A proline in an exposed loop marks this site on the NlpC/P60 domain-containing protein from Selenomonadales, offering a nonpolar ring to rest against and backbone atoms open to hydrogen bonding. Facing it is a helical minibinder of 71 residues.

Target sequence: MINLNDLIGIPFKDGGRDLTGIDCWGLSCEVFSRYGITLPDYHISAMDTAKIGQQMIESECEWLEVTAPLPVPCLVVIRLACGSWANHVGVYIGSGKFIHAYSASGVCITRTYDPGWKNKIIGYYVPKG

Starting binder: SLEREYLRFFKVLLDIGISEERAKEIIEILKKLEISAANIYAVVIVYKKTGDKEDVLEFIRALEEFYRRLQ

In silico complex, binder last:
């Protein structure tokens, strides 16, 4: 099992890509990297996260939707209430849990069925290519 | 193709020590549940990258749980 414990509690930092501060895309890249999968660095800003879905569509990397039973890892794509587009991401790590860097809390683990999150998850995706 | 992903996953199942008969049963569950080629691809590629059979075993457990609930 891949160890992610050192990531918990890293503070949120827009554009952050290291253990002193990380954003939602940066965290997702780090977790996938631990599974041997290199994600593209879209340079997605927390203030410009409304374009996450567009970046995935326009990417050289093909993103394929997955459904239950979810593979580990897979990207958890989320729409927070402030927009109509996917604007947040995390990584599914099994047992109904995903890890993400959220602006209010930094890096934390959240359950996919958590009442505060379950209706904001719009899909699960894996990179191919 | 979906058939290619079944074949790749079948080989993974054998590699982690699952009998041929049991592996065939697992493939039939994938077919009955219409598990997508993307789901299968994702499990196979992670195994190829990490060598960690525990993620494959967890996927099988979740798959069979899902199948059982639909019976």
């Amino acid at each position: 099992m891949i160890n992610l414990n050192d990531l918990i509690g890293i503070p949120f930092k827009d554009g952050g890509r290291d253990l002193t501060g990380i954003d939602c895309w940066g965290l997702s890249c780090e977790v996938f990297s631990r599974y041997g999968i290199t994600l593209p660095d879209y340079h997605i800003s927390a203030m410009d996260t409304a374009k996450i879905g567009q970046q995935m569509i326009e990417s050289e990397c093909e993103w394929l939707e997955v459904t239950a039973p979810l593979p580990v890892p897979c990207l958890v794509v989320i729409r927070l209430a402030c927009g109509s587009w996917a604007n947040h991401v995390g990584v599914y790590i099994g047992s109904g849990k995903f890890i993400h860097a959220y602006s209010a809390s930094g890096v934390c683990i959240t359950r996919t069925y958590d009442p505060g999150w379950k209706n904001k998850i719009i899909g699960y995706y894996v990179p191919k290519g | 193709s979906l058939e290619r992903e079944y074949l790749r996953f079948f080989k993974v199942l054998l590699d982690i020590g699952i009998s041929e008969e049991r592996a065939k049963e697992i493939i039939e569950i994938l077919k009955k549940l219409e598990i997508s080629a993307a789901n299968i691809y994702a499990v196979v590629i992670v195994y190829k990258k990490t060598g960690d059979k525990e993620d494959v075993l967890e996927f099988i457990r979740a798959l069979e749980e899902f199948y059982r609930r639909l019976q």

That proline is the target's Pro69, which initially meets the binder's Asn39, Phe59 and Leu63. The binder's helix 3 also runs past the target's Leu64, Pro71, Lys128 and Tyr35. All structures and binding effects here are computed estimates that no experiment has tested.

## Variant 1

Q: If the binder carried I35M+T50S+D52Y, would its predicted binding get stronger?

A: No, it would stay about the same, so the starting design is retained. In the binder's loops, Met35 reaches the target's Pro69 better than isoleucine does, while Tyr52 trades a hydrogen bond to the target's Met1 backbone for contact with Ile2. The smaller Ser50 in helix 3 only grazes the target's Tyr35. Gains and losses may cancel.

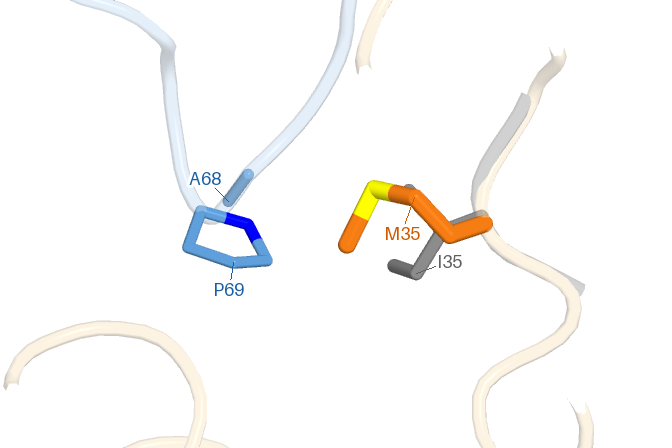
I35M beside the target's Ala68 and Pro69, with the old side chain gray, the new one orange and target residues blue. Throughout, dashed lines are the polar contacts of just the one model drawn; a bond that most other predictions lack is treated as absent in the text.

## Variant 2

Q: I'm tempted to drop E34G from the panel. Would that mean missing a better predicted binder?

A: No, drop it; predicted binding declines. The binder's Glu34 has no lasting target contact, yet the variant cannot be placed reliably. Contacts do not explain this, though glycine may loosen the loop before helix 3.

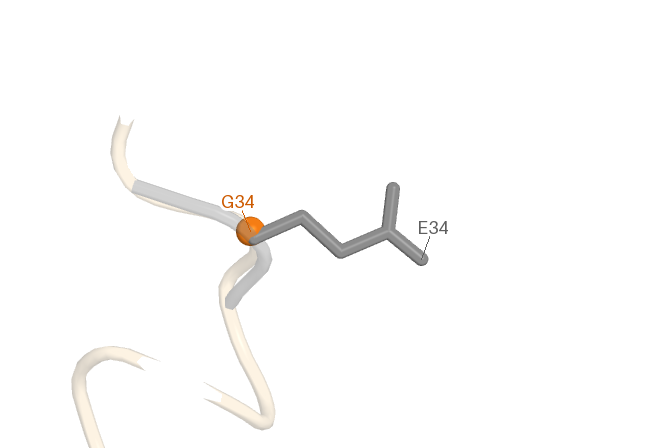
E34G laid onto the earlier pose, with no target residue near enough to draw.

## Variant 3

Q: If N39L+Y41H+L63Q were the only difference from the best design so far, would predicted binding remain the same?

A: No, it would decrease, and the binding position becomes uncertain. The binder's Asn39 hydrogen-bonds to the backbone of the target's Thr67 and Pro69, which a leucine side chain cannot do. Meanwhile the binder's Tyr41, against Lys128, shrinks, and its Leu63, against Pro69, turns polar. Any of these could contribute.

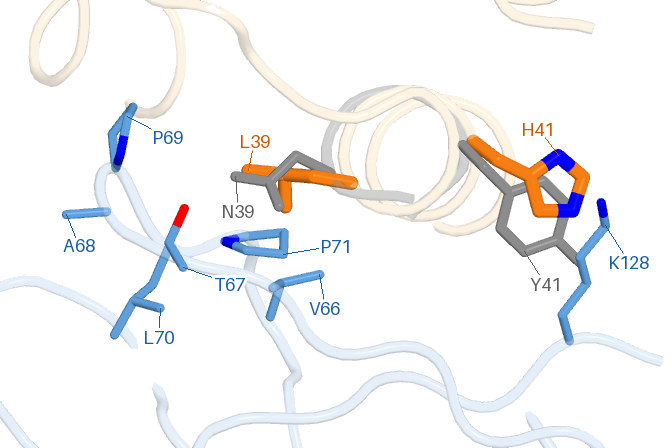
N39L+Y41H laid onto the earlier pose, near the target's Thr67, Pro69 and Lys128.

## Variant 4

Q: What is the predicted binding consequence of N39F+V43A+F66R?

A: Reduced binding, with no dependable placement. Phenylalanine also removes the hydrogen-bonding amide of the binder's Asn39. The other mutations shorten Val43 beside the target's Pro71 and put a charge near its Ala68 and Pro69, both lightly touched before. Their separate effects are unknown.

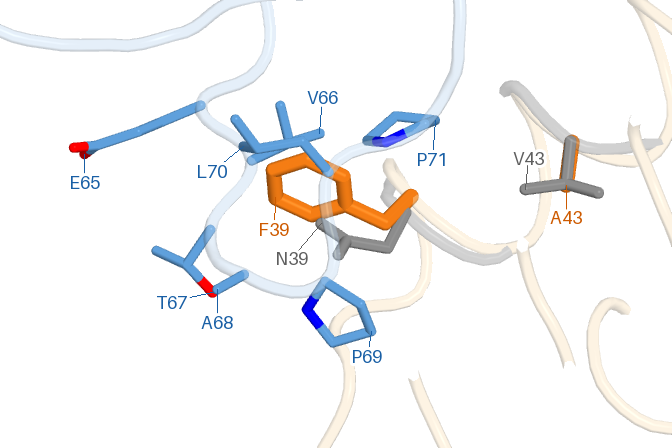
N39F+V43A laid onto the earlier pose, along the target's loop from Glu65 to Pro71.

## Variant 5

Q: Would a binder carrying V46F+D55Y+F59R be expected to bind more strongly?

A: No, it would weaken instead, and its placement is unresolved. The binder's Val46 and Asp55 only brush the target, and both become bulky rings. Its Phe59 lies against the target's Pro69, so swapping that nonpolar face for charged arginine is a plausible cost, though not an isolated one.

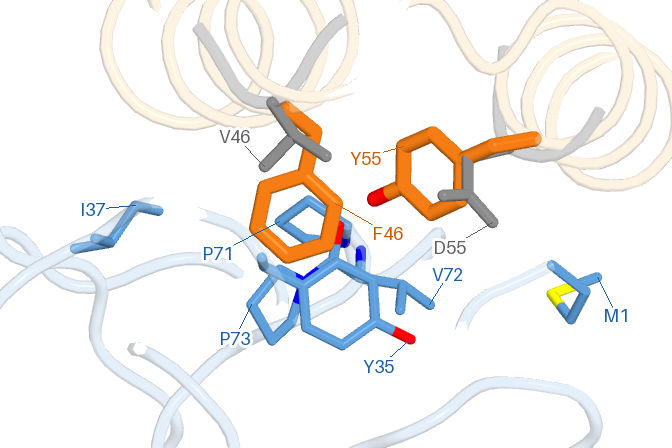
V46F+D55Y laid onto the earlier pose, near the target's Met1, Tyr35, Val72 and Pro73.

## Variant 6

Q: Suppose I drop Y41F+K53R+A62E. Would I miss a better predicted binder?

A: No, predicted binding declines, leaving no trustworthy fit. The binder's Tyr41, against the target's Lys128, loses its hydroxyl. In helix 4, Lys53 has no regular partner, while replacing Ala62 brings a charge close to the target's Pro69. The lost hydroxyl or the added charge could be responsible.

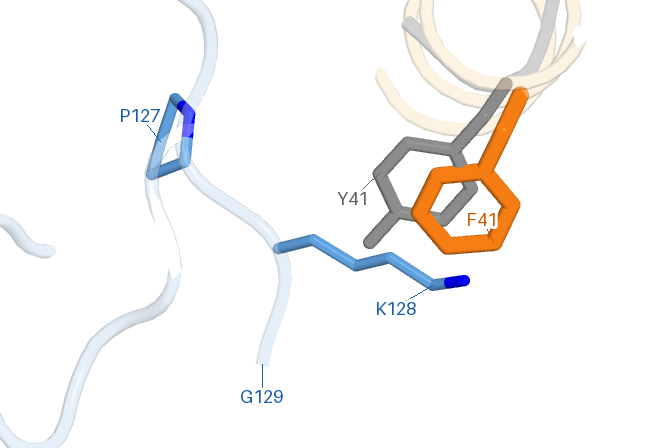
Y41F laid onto the earlier pose, beside the target's Pro127, Lys128 and Gly129.

## Variant 7

Q: With S36A as the only change, would predicted binding remain the same?

A: No, it would decrease, and the model no longer settles on a fit. The binder's Ser36 makes only glancing contact with the target's Glu65. Serines just before a helix often cap it, so the hydroxyl may help hold helix 3 in shape.

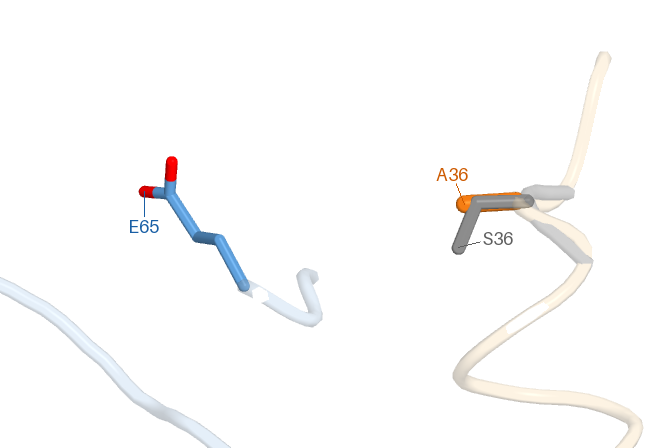
S36A laid onto the earlier pose, beside the target's Glu65.

## Variant 8

Q: How would you summarise the predicted consequence of L70A?

A: Enhanced binding, making this the best design so far. Neither leucine nor alanine at this position in the binder's helix 4 holds a target contact, so the contacts leave the gain unexplained. L70A is carried forward.

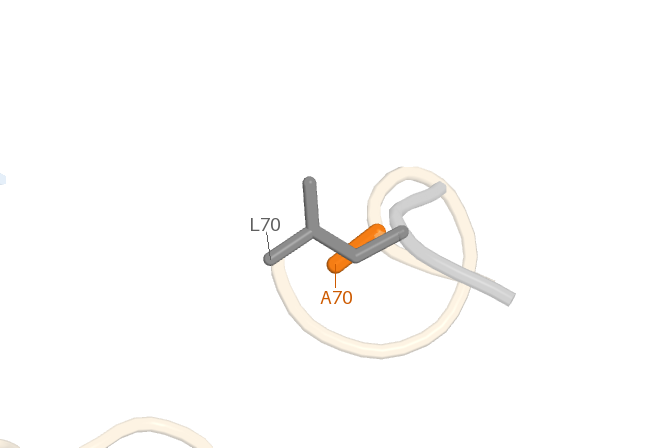
L70A, with no target residue near enough to draw.

## Variant 9

Q: If the binder also carried Y41Q, would its predicted binding get stronger?

A: No, it would weaken sharply, with no reliable placement. The binder's Tyr41 lays its ring against the target's Lys128. Flexible, polar glutamine lacks that broad face, and this lone mutation suggests that the ring matters.

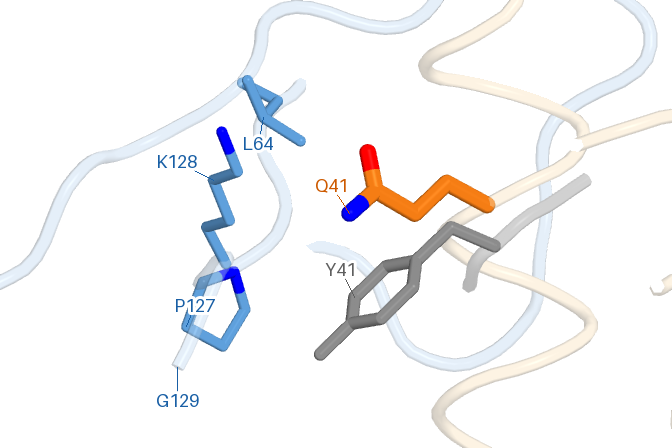
Y41Q among the target's Leu64, Pro127, Lys128 and Gly129.

## Variant 10

Q: Would dropping V46Y+D55N+F66E from the panel mean missing a better predicted binder?

A: Yes, keep it; predicted binding improves greatly, and all three mutations go forward. Where the binder's Val46 rests on the target's Pro73, Tyr46 spans Ile37, Val72 and Pro73 and hydrogen-bonds to the Pro73 backbone. The binder's Asn55 bonds to the Val72 backbone, perhaps because its amide can donate a hydrogen bond where aspartate cannot.

The binder's Glu66 gives up phenylalanine's contact with Ala68 and Pro69, and its Thr50 leaves Tyr35. The new bonds and wider packing plausibly outweigh such losses, but no single mutation can take the credit.

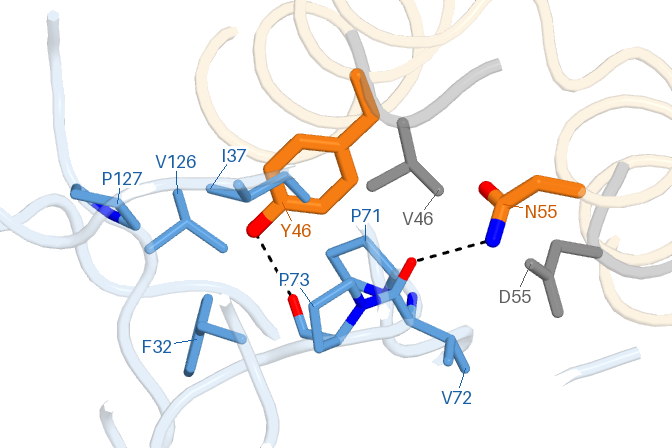
V46Y+D55N near the target's Ile37, Pro71, Val72 and Pro73.

## Variant 11

Q: If R8K+V43L+K49N were the only difference from the best design so far, would predicted binding remain the same?

A: No, it would increase, so all three are retained. The binder's longer Leu43 settles against the target's Pro71, which valine only skims. Its Asn49 exchanges lysine's bond to the Gly129 backbone for bonds to the backbone of Tyr35 and Gly36. Position 8, in helix 1, stays out of contact.

The binder's Tyr46 and Thr50 now meet the target's Tyr35, and its Asp52 bonds to Met1, although Tyr41 loses Leu64 and Gly129. Together, the changes seem to seat the end of helix 3 more closely.

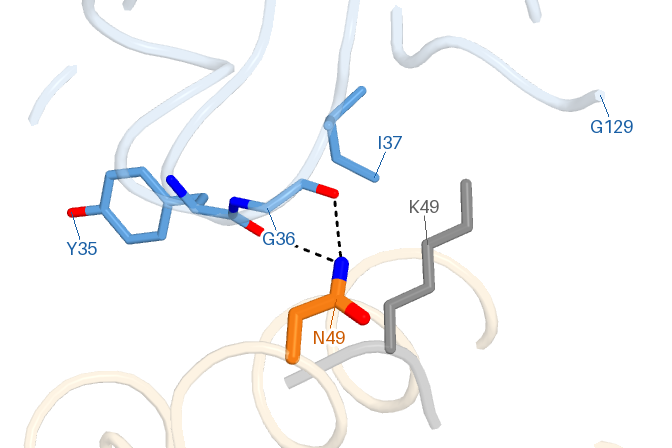
K49N near the target's Tyr35, Gly36, Ile37 and Gly129.

## Variant 12

Q: What does Y46G+T50I+N55V mean for predicted binding?

A: Greatly reduced binding. The binder's Gly46 loses tyrosine's broad packing and its bond to Pro73, while Val55 still touches the target's Val72 but no longer bonds to it. The binder's Leu63 also leaves Pro69. New contacts, from its Ile50 to the target's Ile2 and from its Glu58 to Ser95, apparently cannot compensate.

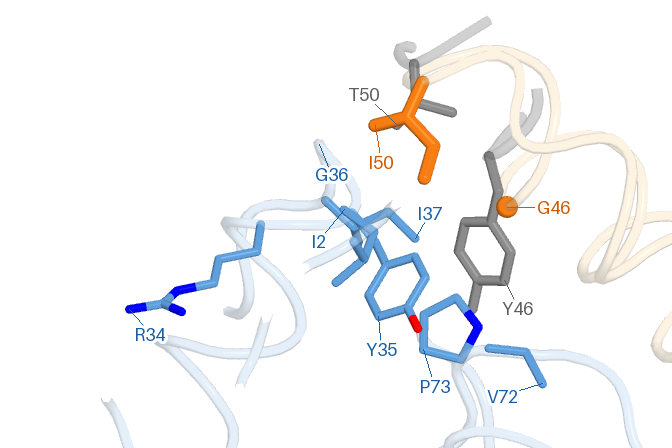
Y46G+T50I near the target's Ile2, Tyr35, Ile37, Val72 and Pro73.

## Variant 13

Q: If the binder carried N39K+I40V+N55D, would modelled binding get stronger?

A: No, it would weaken greatly, and the placement becomes doubtful. Both of the binder's asparagines bond to target backbone, Asn39 at Thr67 and Pro69, and Asn55 at Val72. Lysine is probably too long to copy that geometry, and aspartate lacks the donor group. The binder's Ile40 has no persistent contact to lose.

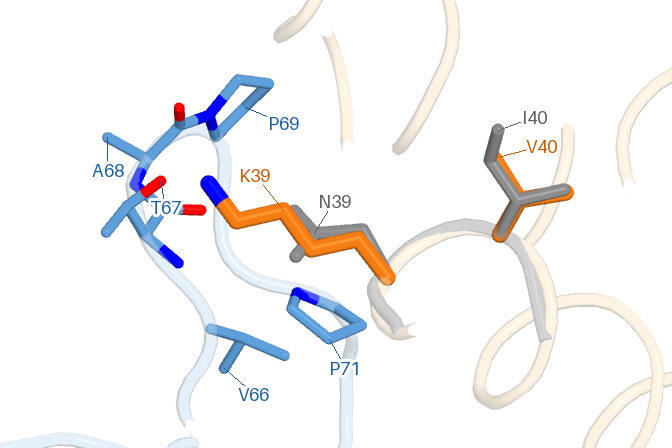
N39K+I40V laid onto the earlier pose, along the target's loop from Val66 to Pro71.

## Variant 14

Q: I'm tempted to drop D52N+E54D+L63F. Would I miss a better predicted binder?

A: No, drop it; predicted binding falls steeply, and no convincing fit emerges. The binder's Asp52 bonds to the backbone of the target's Met1 and Ile2, and its Glu54 rests against Met1. Neutralising one acid and shortening the other may loosen this hold on the amino terminus. Phenylalanine in place of Leu63 could also crowd the target's Pro69.

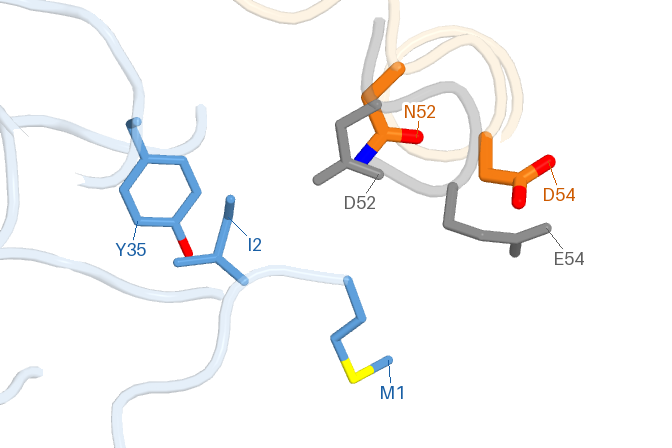
D52N+E54D near the target's Met1, Ile2 and Tyr35.

## Variant 15

Q: With I45V as the only difference, would predicted binding remain the same?

A: Yes, roughly, and the mutation is not carried forward. Either side chain in the binder's helix 3 just brushes the target's Ile37. The binder's Tyr46 loses contact with Tyr35, and its Asp52 loses the bonds to Met1 and Ile2, suggesting that these interactions are not essential.

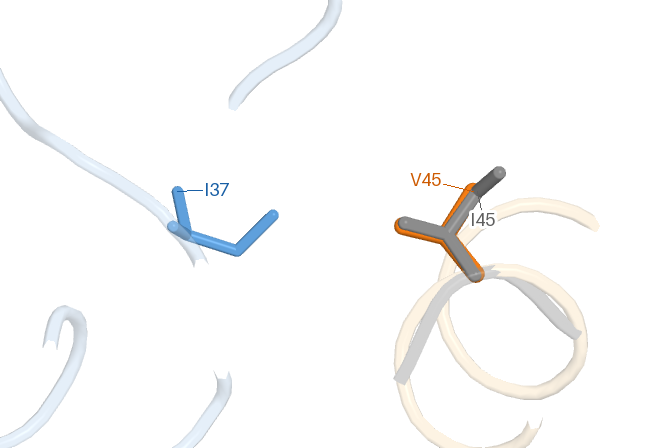
I45V beside the target's Ile37.

## Variant 16

Q: What is the predicted binding consequence of Y41H?

A: Reduced binding. The binder's His41 hydrogen-bonds to the backbone of the target's Lys128 but gives up tyrosine's packing there, and Tyr46 slips off the target's Tyr35. A smaller, more polar ring seems a poor trade even with the new bond.

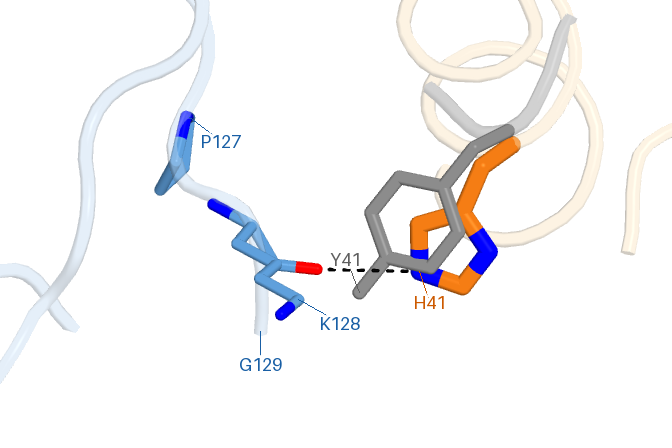
Y41H beside the target's Pro127, Lys128 and Gly129.

## What this target wants

The best design overall is variant 11, carrying R8K+V43L+V46Y+K49N+D55N+F66E+L70A. It is predicted to bind far better than the start, with a confidently modelled interface.

Final binder: SLEREYLKFFKVLLDIGISEERAKEIIEILKKLEISAANIYALVIYYKNTGDKENVLEFIRALEEEYRRAQ

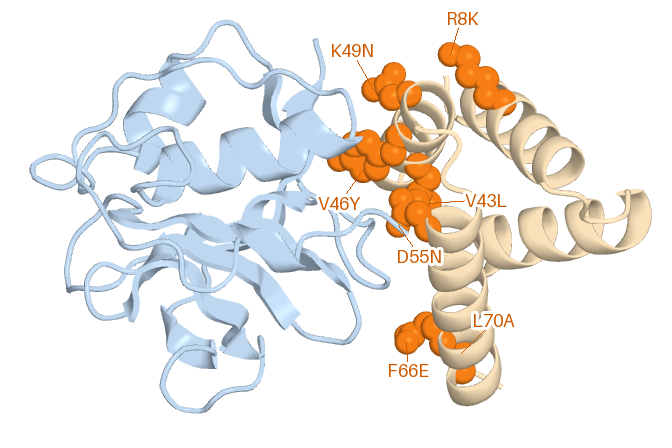
The whole final complex, with the target pale blue, the binder pale orange and side chains that differ from the start as orange spheres.

The predictions favor a binder that covers the target's proline-rich loop while hydrogen-bonding to exposed backbone. For packing, they favor binder Tyr41 against Lys128, Tyr46 across Ile37, Val72 and Pro73, Leu43 and the small Ala42 on Pro71, and nonpolar Phe59 and Leu63 on Pro69.

For backbone bonds, they favor short polar side chains: binder Asn39 to Thr67 and Pro69, Asn49 to Tyr35 and Gly36, and Asn55 to Val72. The binder's Asp52 and Glu54 meet the target's amino terminus, though Asp52's bonds appear dispensable. Most of these preferences rest on grouped mutations, with Tyr41 the best supported individually.

At the margins of the binder, the predictions favor Ala70 over leucine and disfavor glycine at 34 or alanine at 36. At the interface, they favor avoiding glutamine or histidine at 41 and, more tentatively, any change that strips the ring from 46 or the amides from 39 and 55.